# A minibinder against a scabies mite COX assembly protein

The target is the COX assembly mitochondrial protein of the scabies mite, Sarcoptes scabiei.

Target sequence: MPEVINHSDDDLLHRKGDPNDRSLRRIEVNVSIAKIVRERSKNVKCAEYKKAFHQCYLDHPLQMFFMCQKESRAFRDCVEKWFFDKNFNEECKEIYLKHRSEFRKTGIPQPIDFNT

The site is largely helical, and the design facing it is a minibinder of 63 residues.

Starting binder sequence: MKEIKEIVRFLYNYLKKIKSGSSEAKIASSLLRDFALLYYVLTSSDDDDDEEFHQLVFKVLFQ

On the target, Phe53, Tyr57, Met64, Phe65, Phe75, Val79 and Phe83 offer hydrophobic surface, while Lys35, Arg38, Glu39, Lys42 and Arg76 supply charge. The binder meets them with its second helix, its third helix and the loop between the two. Every structure and outcome here is computed, and none is measured. Each round makes substitutions in the incumbent, the best design so far.

## Round 1: Leu31Phe/Leu38Val

What happens when one leucine in the binder's second helix grows and another shrinks? The prediction is essentially unchanged. Phe31 rests against target Phe65, as leucine does, while Val38 keeps target Tyr57 but no longer reaches Met64. Both positions remain hydrophobic, which may be why the pair is tolerated. The starting design stays the incumbent.

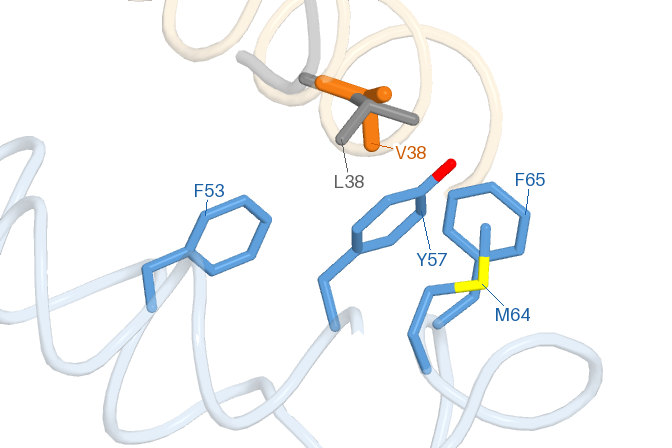
Leu38Val beside target Phe53, Tyr57, Met64 and Phe65, with the old side chain gray, the new one orange and target residues blue. In every panel, a dashed line is a polar contact in that particular model; only those that persist from model to model count as bonds in the text.

## Round 2: Asp34Tyr/Ser45Asp

How does the binder fare with tyrosine in its second helix and aspartate in the loop? There is no predicted gain or loss, and neither is kept. Tyr34 gives up a hydrogen bond to target Gln69, but adds packing with Phe53, Met64 and Ser72 and bonds to the Met64 backbone. Binder Asp45 forms a salt bridge with target Arg38 while sitting near the like charge of Glu39. Benefits and costs may cancel, though the pair cannot show this.

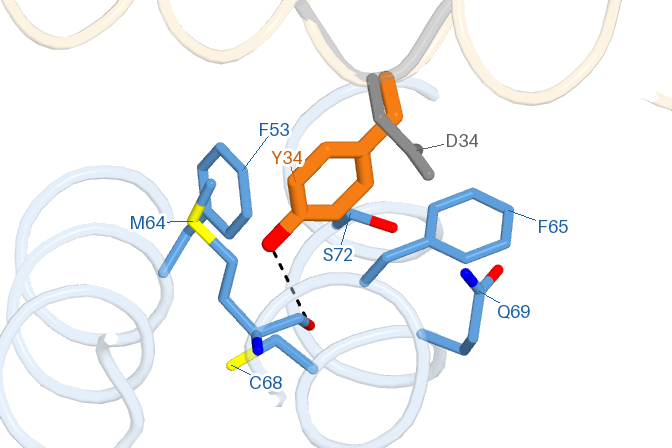
Asp34Tyr among target Phe53, Met64, Phe65, Gln69 and Ser72.

## Round 3: Leu37Arg/Asp46Ser

What follows from arginine in the second helix and serine in the loop? The result is a large predicted loss, and both are discarded. In the incumbent, Leu37 nestles among target Phe53, Ser72, Phe75 and Arg76, whereas binder Asp46 only grazes target Phe114. The variant cannot be placed reliably on the target. A long, positive side chain beside aromatic rings and another arginine is the likelier cause, but it is not tested alone.

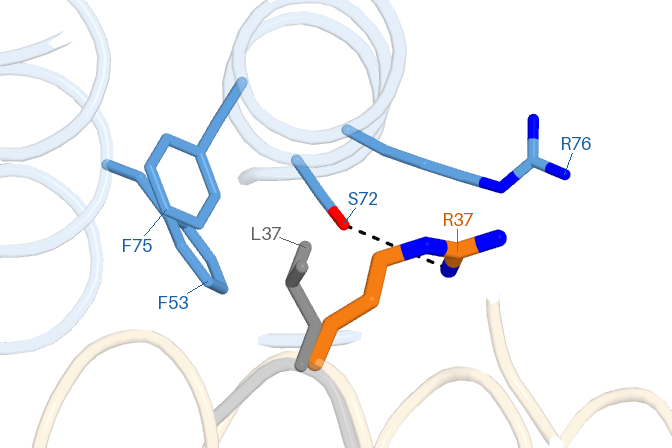
Leu37Arg with target Phe53, Ser72, Phe75 and Arg76.

## Round 4: Ser45Tyr

Does a large aromatic residue at this loop position matter? The modelled interface holds level, so serine stays. Tyr45 loses the side-chain hydrogen bonds to target Arg38 and Glu39, keeps the backbone bond to Glu39 and reaches Phe114. New packing may make up for the missing polar contacts.

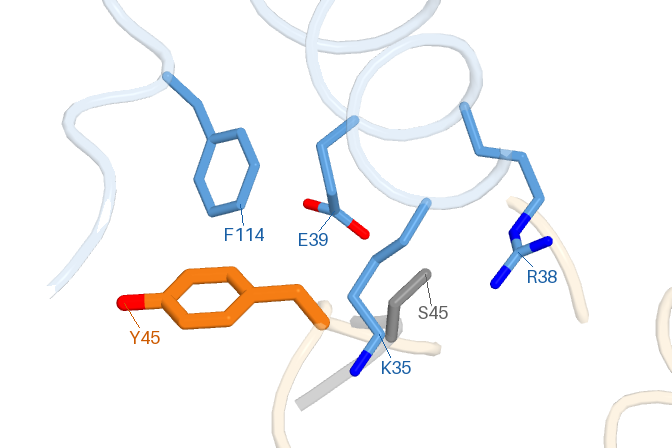
Ser45Tyr near target Lys35, Arg38, Glu39 and Phe114.

## Round 5: Leu38Gln

What if this second-helix leucine becomes polar? Predicted stability hardly moves, and the incumbent stands. Gln38 lies against target Tyr57 and Met64 just as leucine does. Its methylene groups probably provide enough nonpolar surface for this spot.

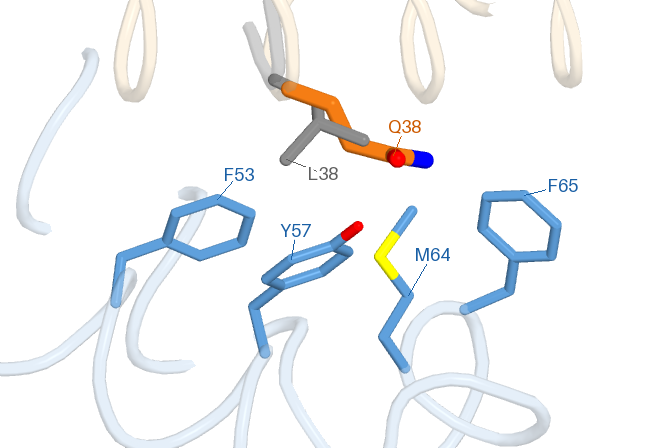
Leu38Gln beside target Phe53, Tyr57, Met64 and Phe65.

## Round 6: Leu37Gln/Gln55Lys

What do glutamine in the second helix and lysine in the third do together? They leave the prediction about where it is, and neither carries forward. Gln37 loses target Phe75 but forms hydrogen bonds with Ser72 and Arg76, suggesting that a neutral side chain near leucine's size can use the polar side of this pocket. Binder position 55 only brushes target Asn30 in either form.

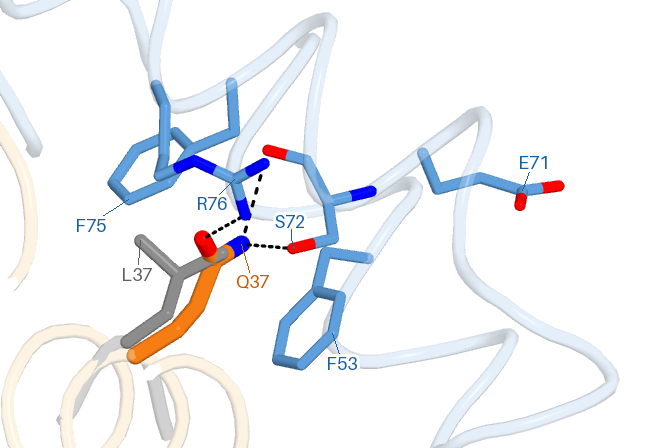
Leu37Gln among target Phe53, Glu71, Ser72, Phe75 and Arg76.

## Round 7: Arg9Lys

Does exchanging positive residues in the first helix register? The substitution is neutral in the model and is not kept. Neither side chain makes lasting contact with the target, and the charge is preserved, so the interface presumably has little to respond to.

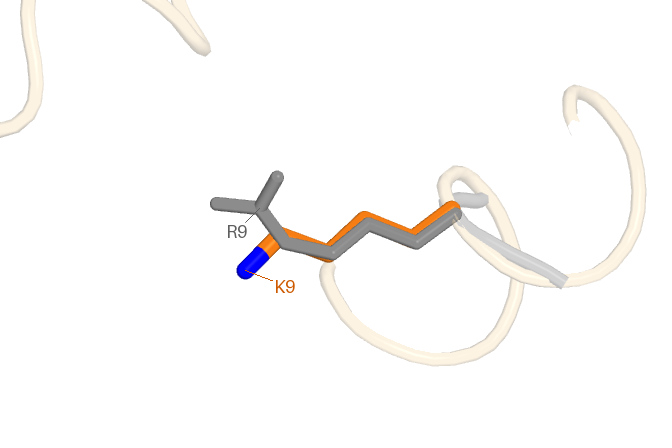
Arg9Lys, with no target residue near enough to draw.

## Round 8: Ser44Tyr

How does tyrosine fare at loop position 44? It is predicted to destabilize the complex, so serine remains. Ser44 lightly touches target Glu39 and Lys42, while tyrosine finds no steady partner. Next door, binder Ser45 loses a hydrogen bond to target Arg38 and its backbone bond to Glu39. The bulky ring may disturb the loop, although those lost bonds need not be the cause.

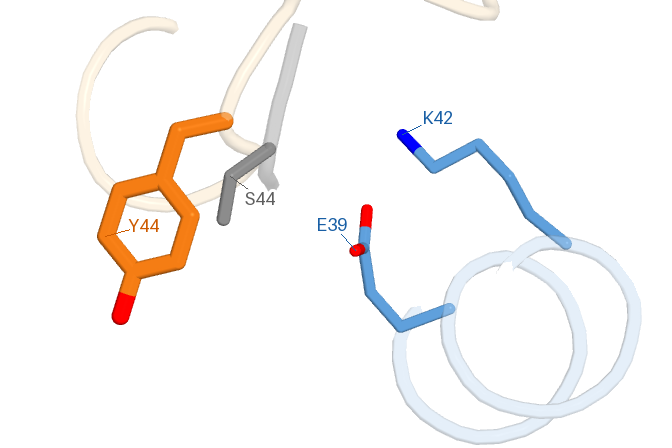
Ser44Tyr near target Glu39 and Lys42.

## Round 9: Glu51Tyr

What comes of trading a third-helix acid for an aromatic ring? The modelled interface neither improves nor deteriorates, and glutamate is retained. Tyr51 gives up the salt bridge with target Arg38, stays against Val31 and adds Asn30. The salt bridge therefore appears replaceable.

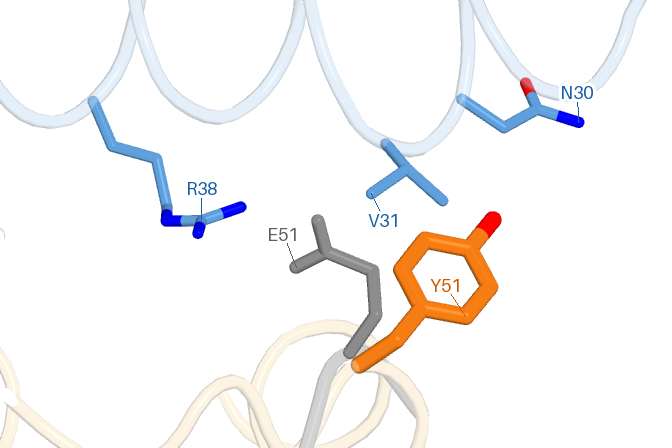
Glu51Tyr with target Asn30, Val31 and Arg38.

## Round 10: Leu61Arg

What does a positive charge near the end of the third helix do? It brings a predicted loss and is dropped. Leu61 skims target Arg76, and Arg61 merely skims target Val79, so the contacts explain little. Repulsion from target Arg76 is one possibility.

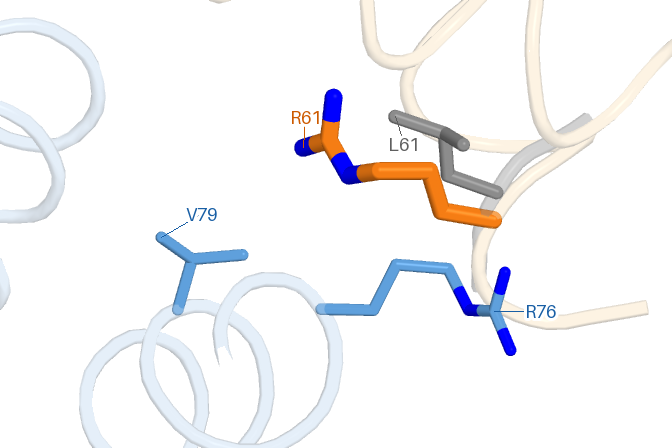
Leu61Arg near target Arg76 and Val79.

## Round 11: His54Asp

How does the complex respond to aspartate in place of the binder's third-helix histidine? Its predicted stability is much the same, and histidine stays. The ring leans on target Arg38, which the shorter aspartate scarcely reaches, so no salt bridge forms. Binder Ser45 loses the same hydrogen bonds as in round 8, this time without penalty, though it gains a backbone bond to target Lys35.

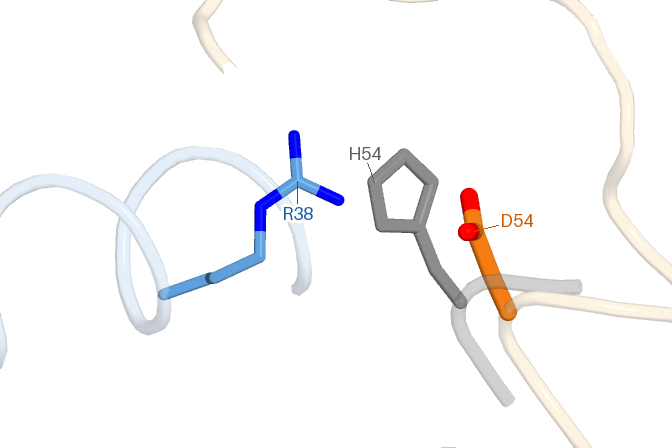
Binder His54Asp beside target Arg38.

## Round 12: Phe62Met

What happens when a flexible side chain replaces the ring at the end of the third helix? The modelled interface improves, and Phe62Met enters the incumbent. Met62 keeps target Val79 and Glu80 and also reaches Phe83. Nearby, binder Phe58 gains packing with target Arg38 and Val79, and binder Leu61 with target Arg76. Methionine may adapt to this surface better than a rigid ring, letting the helix settle.

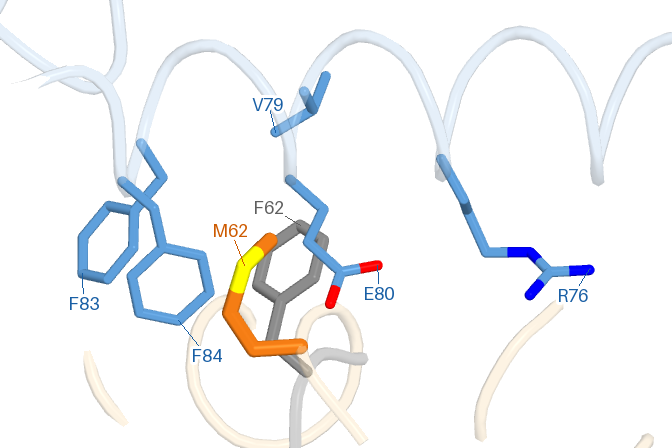
Phe62Met among target Arg76, Val79, Glu80, Phe83 and Phe84.

## Round 13: Asp34Phe

What is the effect of phenylalanine in place of the second-helix aspartate? It is predicted to stabilize the complex, and it joins Met62 in the incumbent. Asp34 touches target Phe65 and forms hydrogen bonds with Gln69 and Ser72. Phe34 exchanges those bonds for packing against target Phe53, Met64, Phe65, Cys68 and Ser72, a mostly nonpolar patch that plausibly suits a ring better than a charge. Tyrosine's level result in round 2 could reflect its hydroxyl or the accompanying Ser45Asp.

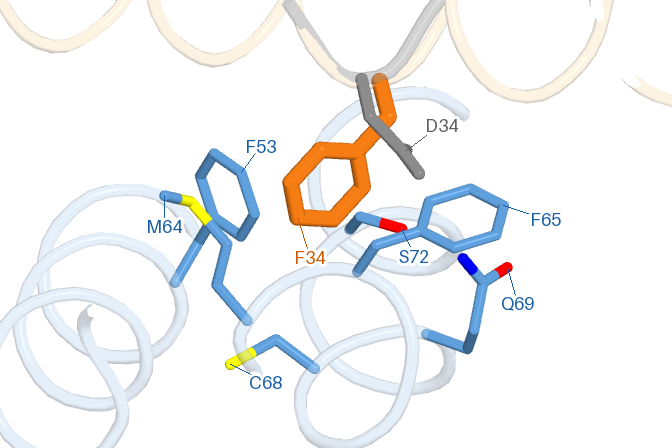
Asp34Phe among target Phe53, Met64, Phe65, Cys68, Gln69 and Ser72.

## Round 14: Leu37Ala

What if this second-helix leucine is trimmed to a methyl group? No clear change is predicted, and leucine stays. Ala37 still meets target Phe53 and Arg76 but loses Ser72 and Phe75, while binder Arg33 gains contact with target Arg76. Filling the pocket completely seems unnecessary.

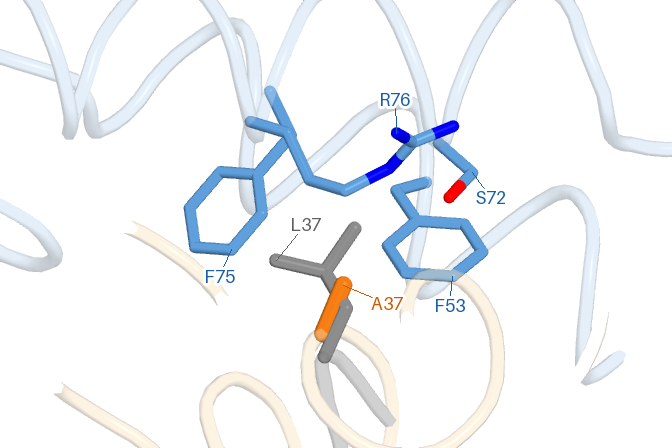
Leu37Ala with target Phe53, Ser72, Phe75 and Arg76.

## Round 15: Phe34Leu

How does leucine compare with the new ring in the second helix? The two come out about even in the prediction, so Phe34 remains. Leu34 holds target Phe53, Met64 and Phe65 without reaching Cys68 or Ser72. The benefit at this position thus seems to come from hydrophobic packing, with no special need for a ring.

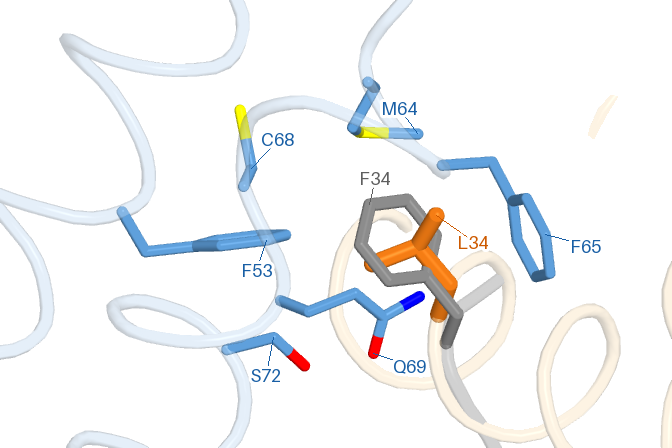
Phe34Leu among target Phe53, Met64, Phe65, Cys68 and Ser72.

## Round 16: Leu37Phe

What does an aromatic ring do at position 37 of the second helix? The modelled interface deteriorates sharply, and the substitution is rejected. No dependable arrangement of the complex emerges to compare with leucine's seat among target Phe53, Ser72, Phe75 and Arg76. Since designs with alanine or glutamine hold level and those with arginine or phenylalanine fall far behind, a size limit is the simplest inference.

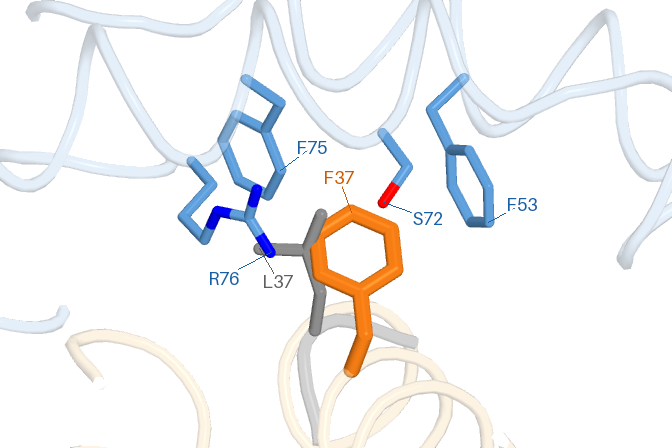
Leu37Phe with target Phe53, Ser72, Phe75 and Arg76.

## Round 17: Tyr40Phe/Leu61Ile

What results from removing a hydroxyl in the second helix and moving a side-chain branch in the third? The pair yields a predicted gain, and both pass into the incumbent. Phe40 loses tyrosine's side-chain hydrogen bonds to the target backbone at Arg38 and Lys42, yet still packs with those residues, Phe75 and Val79. Binder Ile61 keeps a backbone hydrogen bond to target Arg76, and binder Met62 and Gln63 now make such bonds too. Better anchoring of the binder's tail may contribute, but neither substitution can take the credit alone.

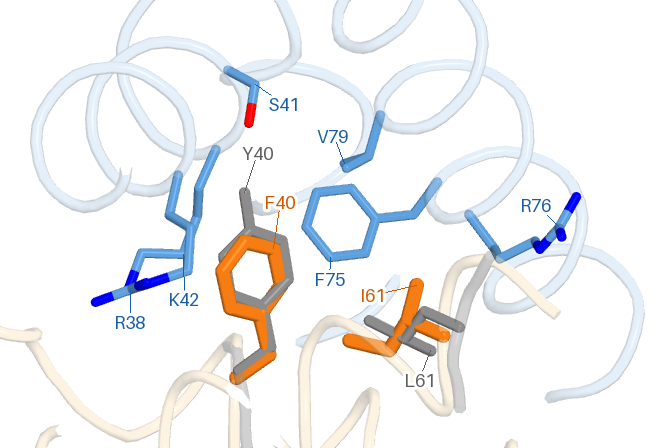
Tyr40Phe/Leu61Ile with target Arg38, Ser41, Lys42, Phe75, Arg76 and Val79.

## Round 18: Phe40Leu

How does leucine compare with the ring at position 40 of the second helix? A predicted loss follows, and Phe40 is retained. Leu40 keeps target Lys42 and Phe75 but falls short of Arg38 and Val79. The ring's broad face is probably needed to span these residues.

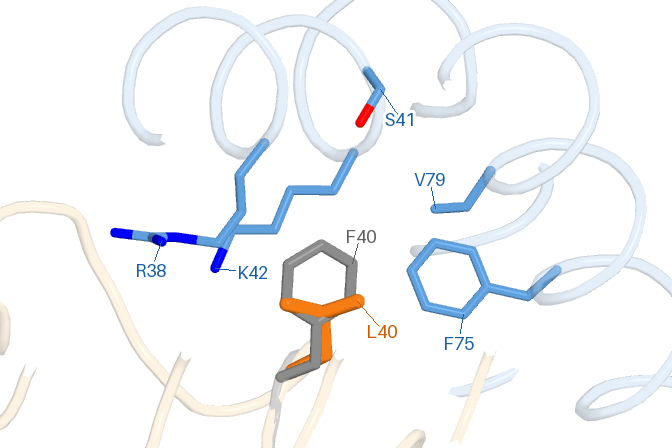
Phe40Leu among target Arg38, Ser41, Lys42, Phe75 and Val79.

## Round 19: Thr43Ser

Does removing a methyl group from this loop residue make a difference? The prediction stays level, leaving the incumbent in place. Both residues form a backbone hydrogen bond with target Lys42, a contact that apparently does not depend on the methyl.

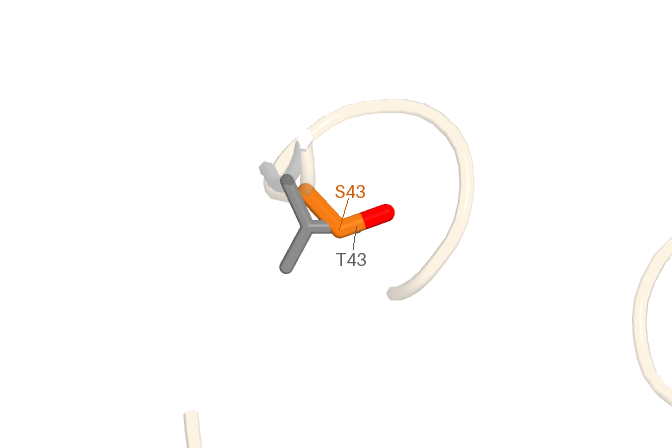
Thr43Ser, with no target residue close enough to be shown.

## The final design: Asp34Phe/Tyr40Phe/Leu61Ile/Phe62Met

The best design is the incumbent from round 17. Its four substitutions give a large predicted gain over the start, and its interface is modelled with confidence.

Final binder sequence: MKEIKEIVRFLYNYLKKIKSGSSEAKIASSLLRFFALLYFVLTSSDDDDDEEFHQLVFKVIMQ

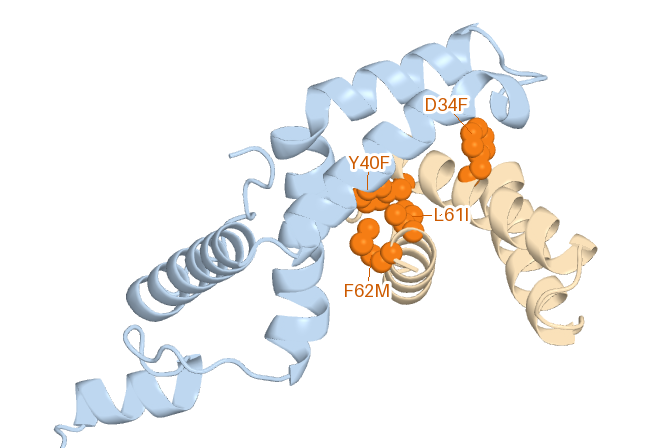
The final complex, with the target pale blue, the binder pale orange and the side chains that differ from the start as orange spheres.

## What this target wants from a binder

The predictions favor a hydrophobic face on the binder's second helix, sized position by position. Position 34 suits phenylalanine or leucine against target Phe53, Met64 and Phe65. Position 37 takes a small or medium uncharged residue, and position 40 favors an aromatic ring spanning target Arg38, Lys42, Phe75 and Val79. Binder Leu38 and Val41 extend this face, the former tolerating some variety and the latter untested.

On the third helix, the favored design sets Phe58 and a flexible Met62 against target Val79 and Phe83, while the backbone of binder residues 61 to 63 engages target Arg76. The polar side-chain contacts of binder Ser45 and Glu51 appear replaceable.

The predictions argue most strongly against bulk at binder position 37. They also disfavor shrinking position 40 to leucine, placing tyrosine at loop position 44 and putting arginine at position 61.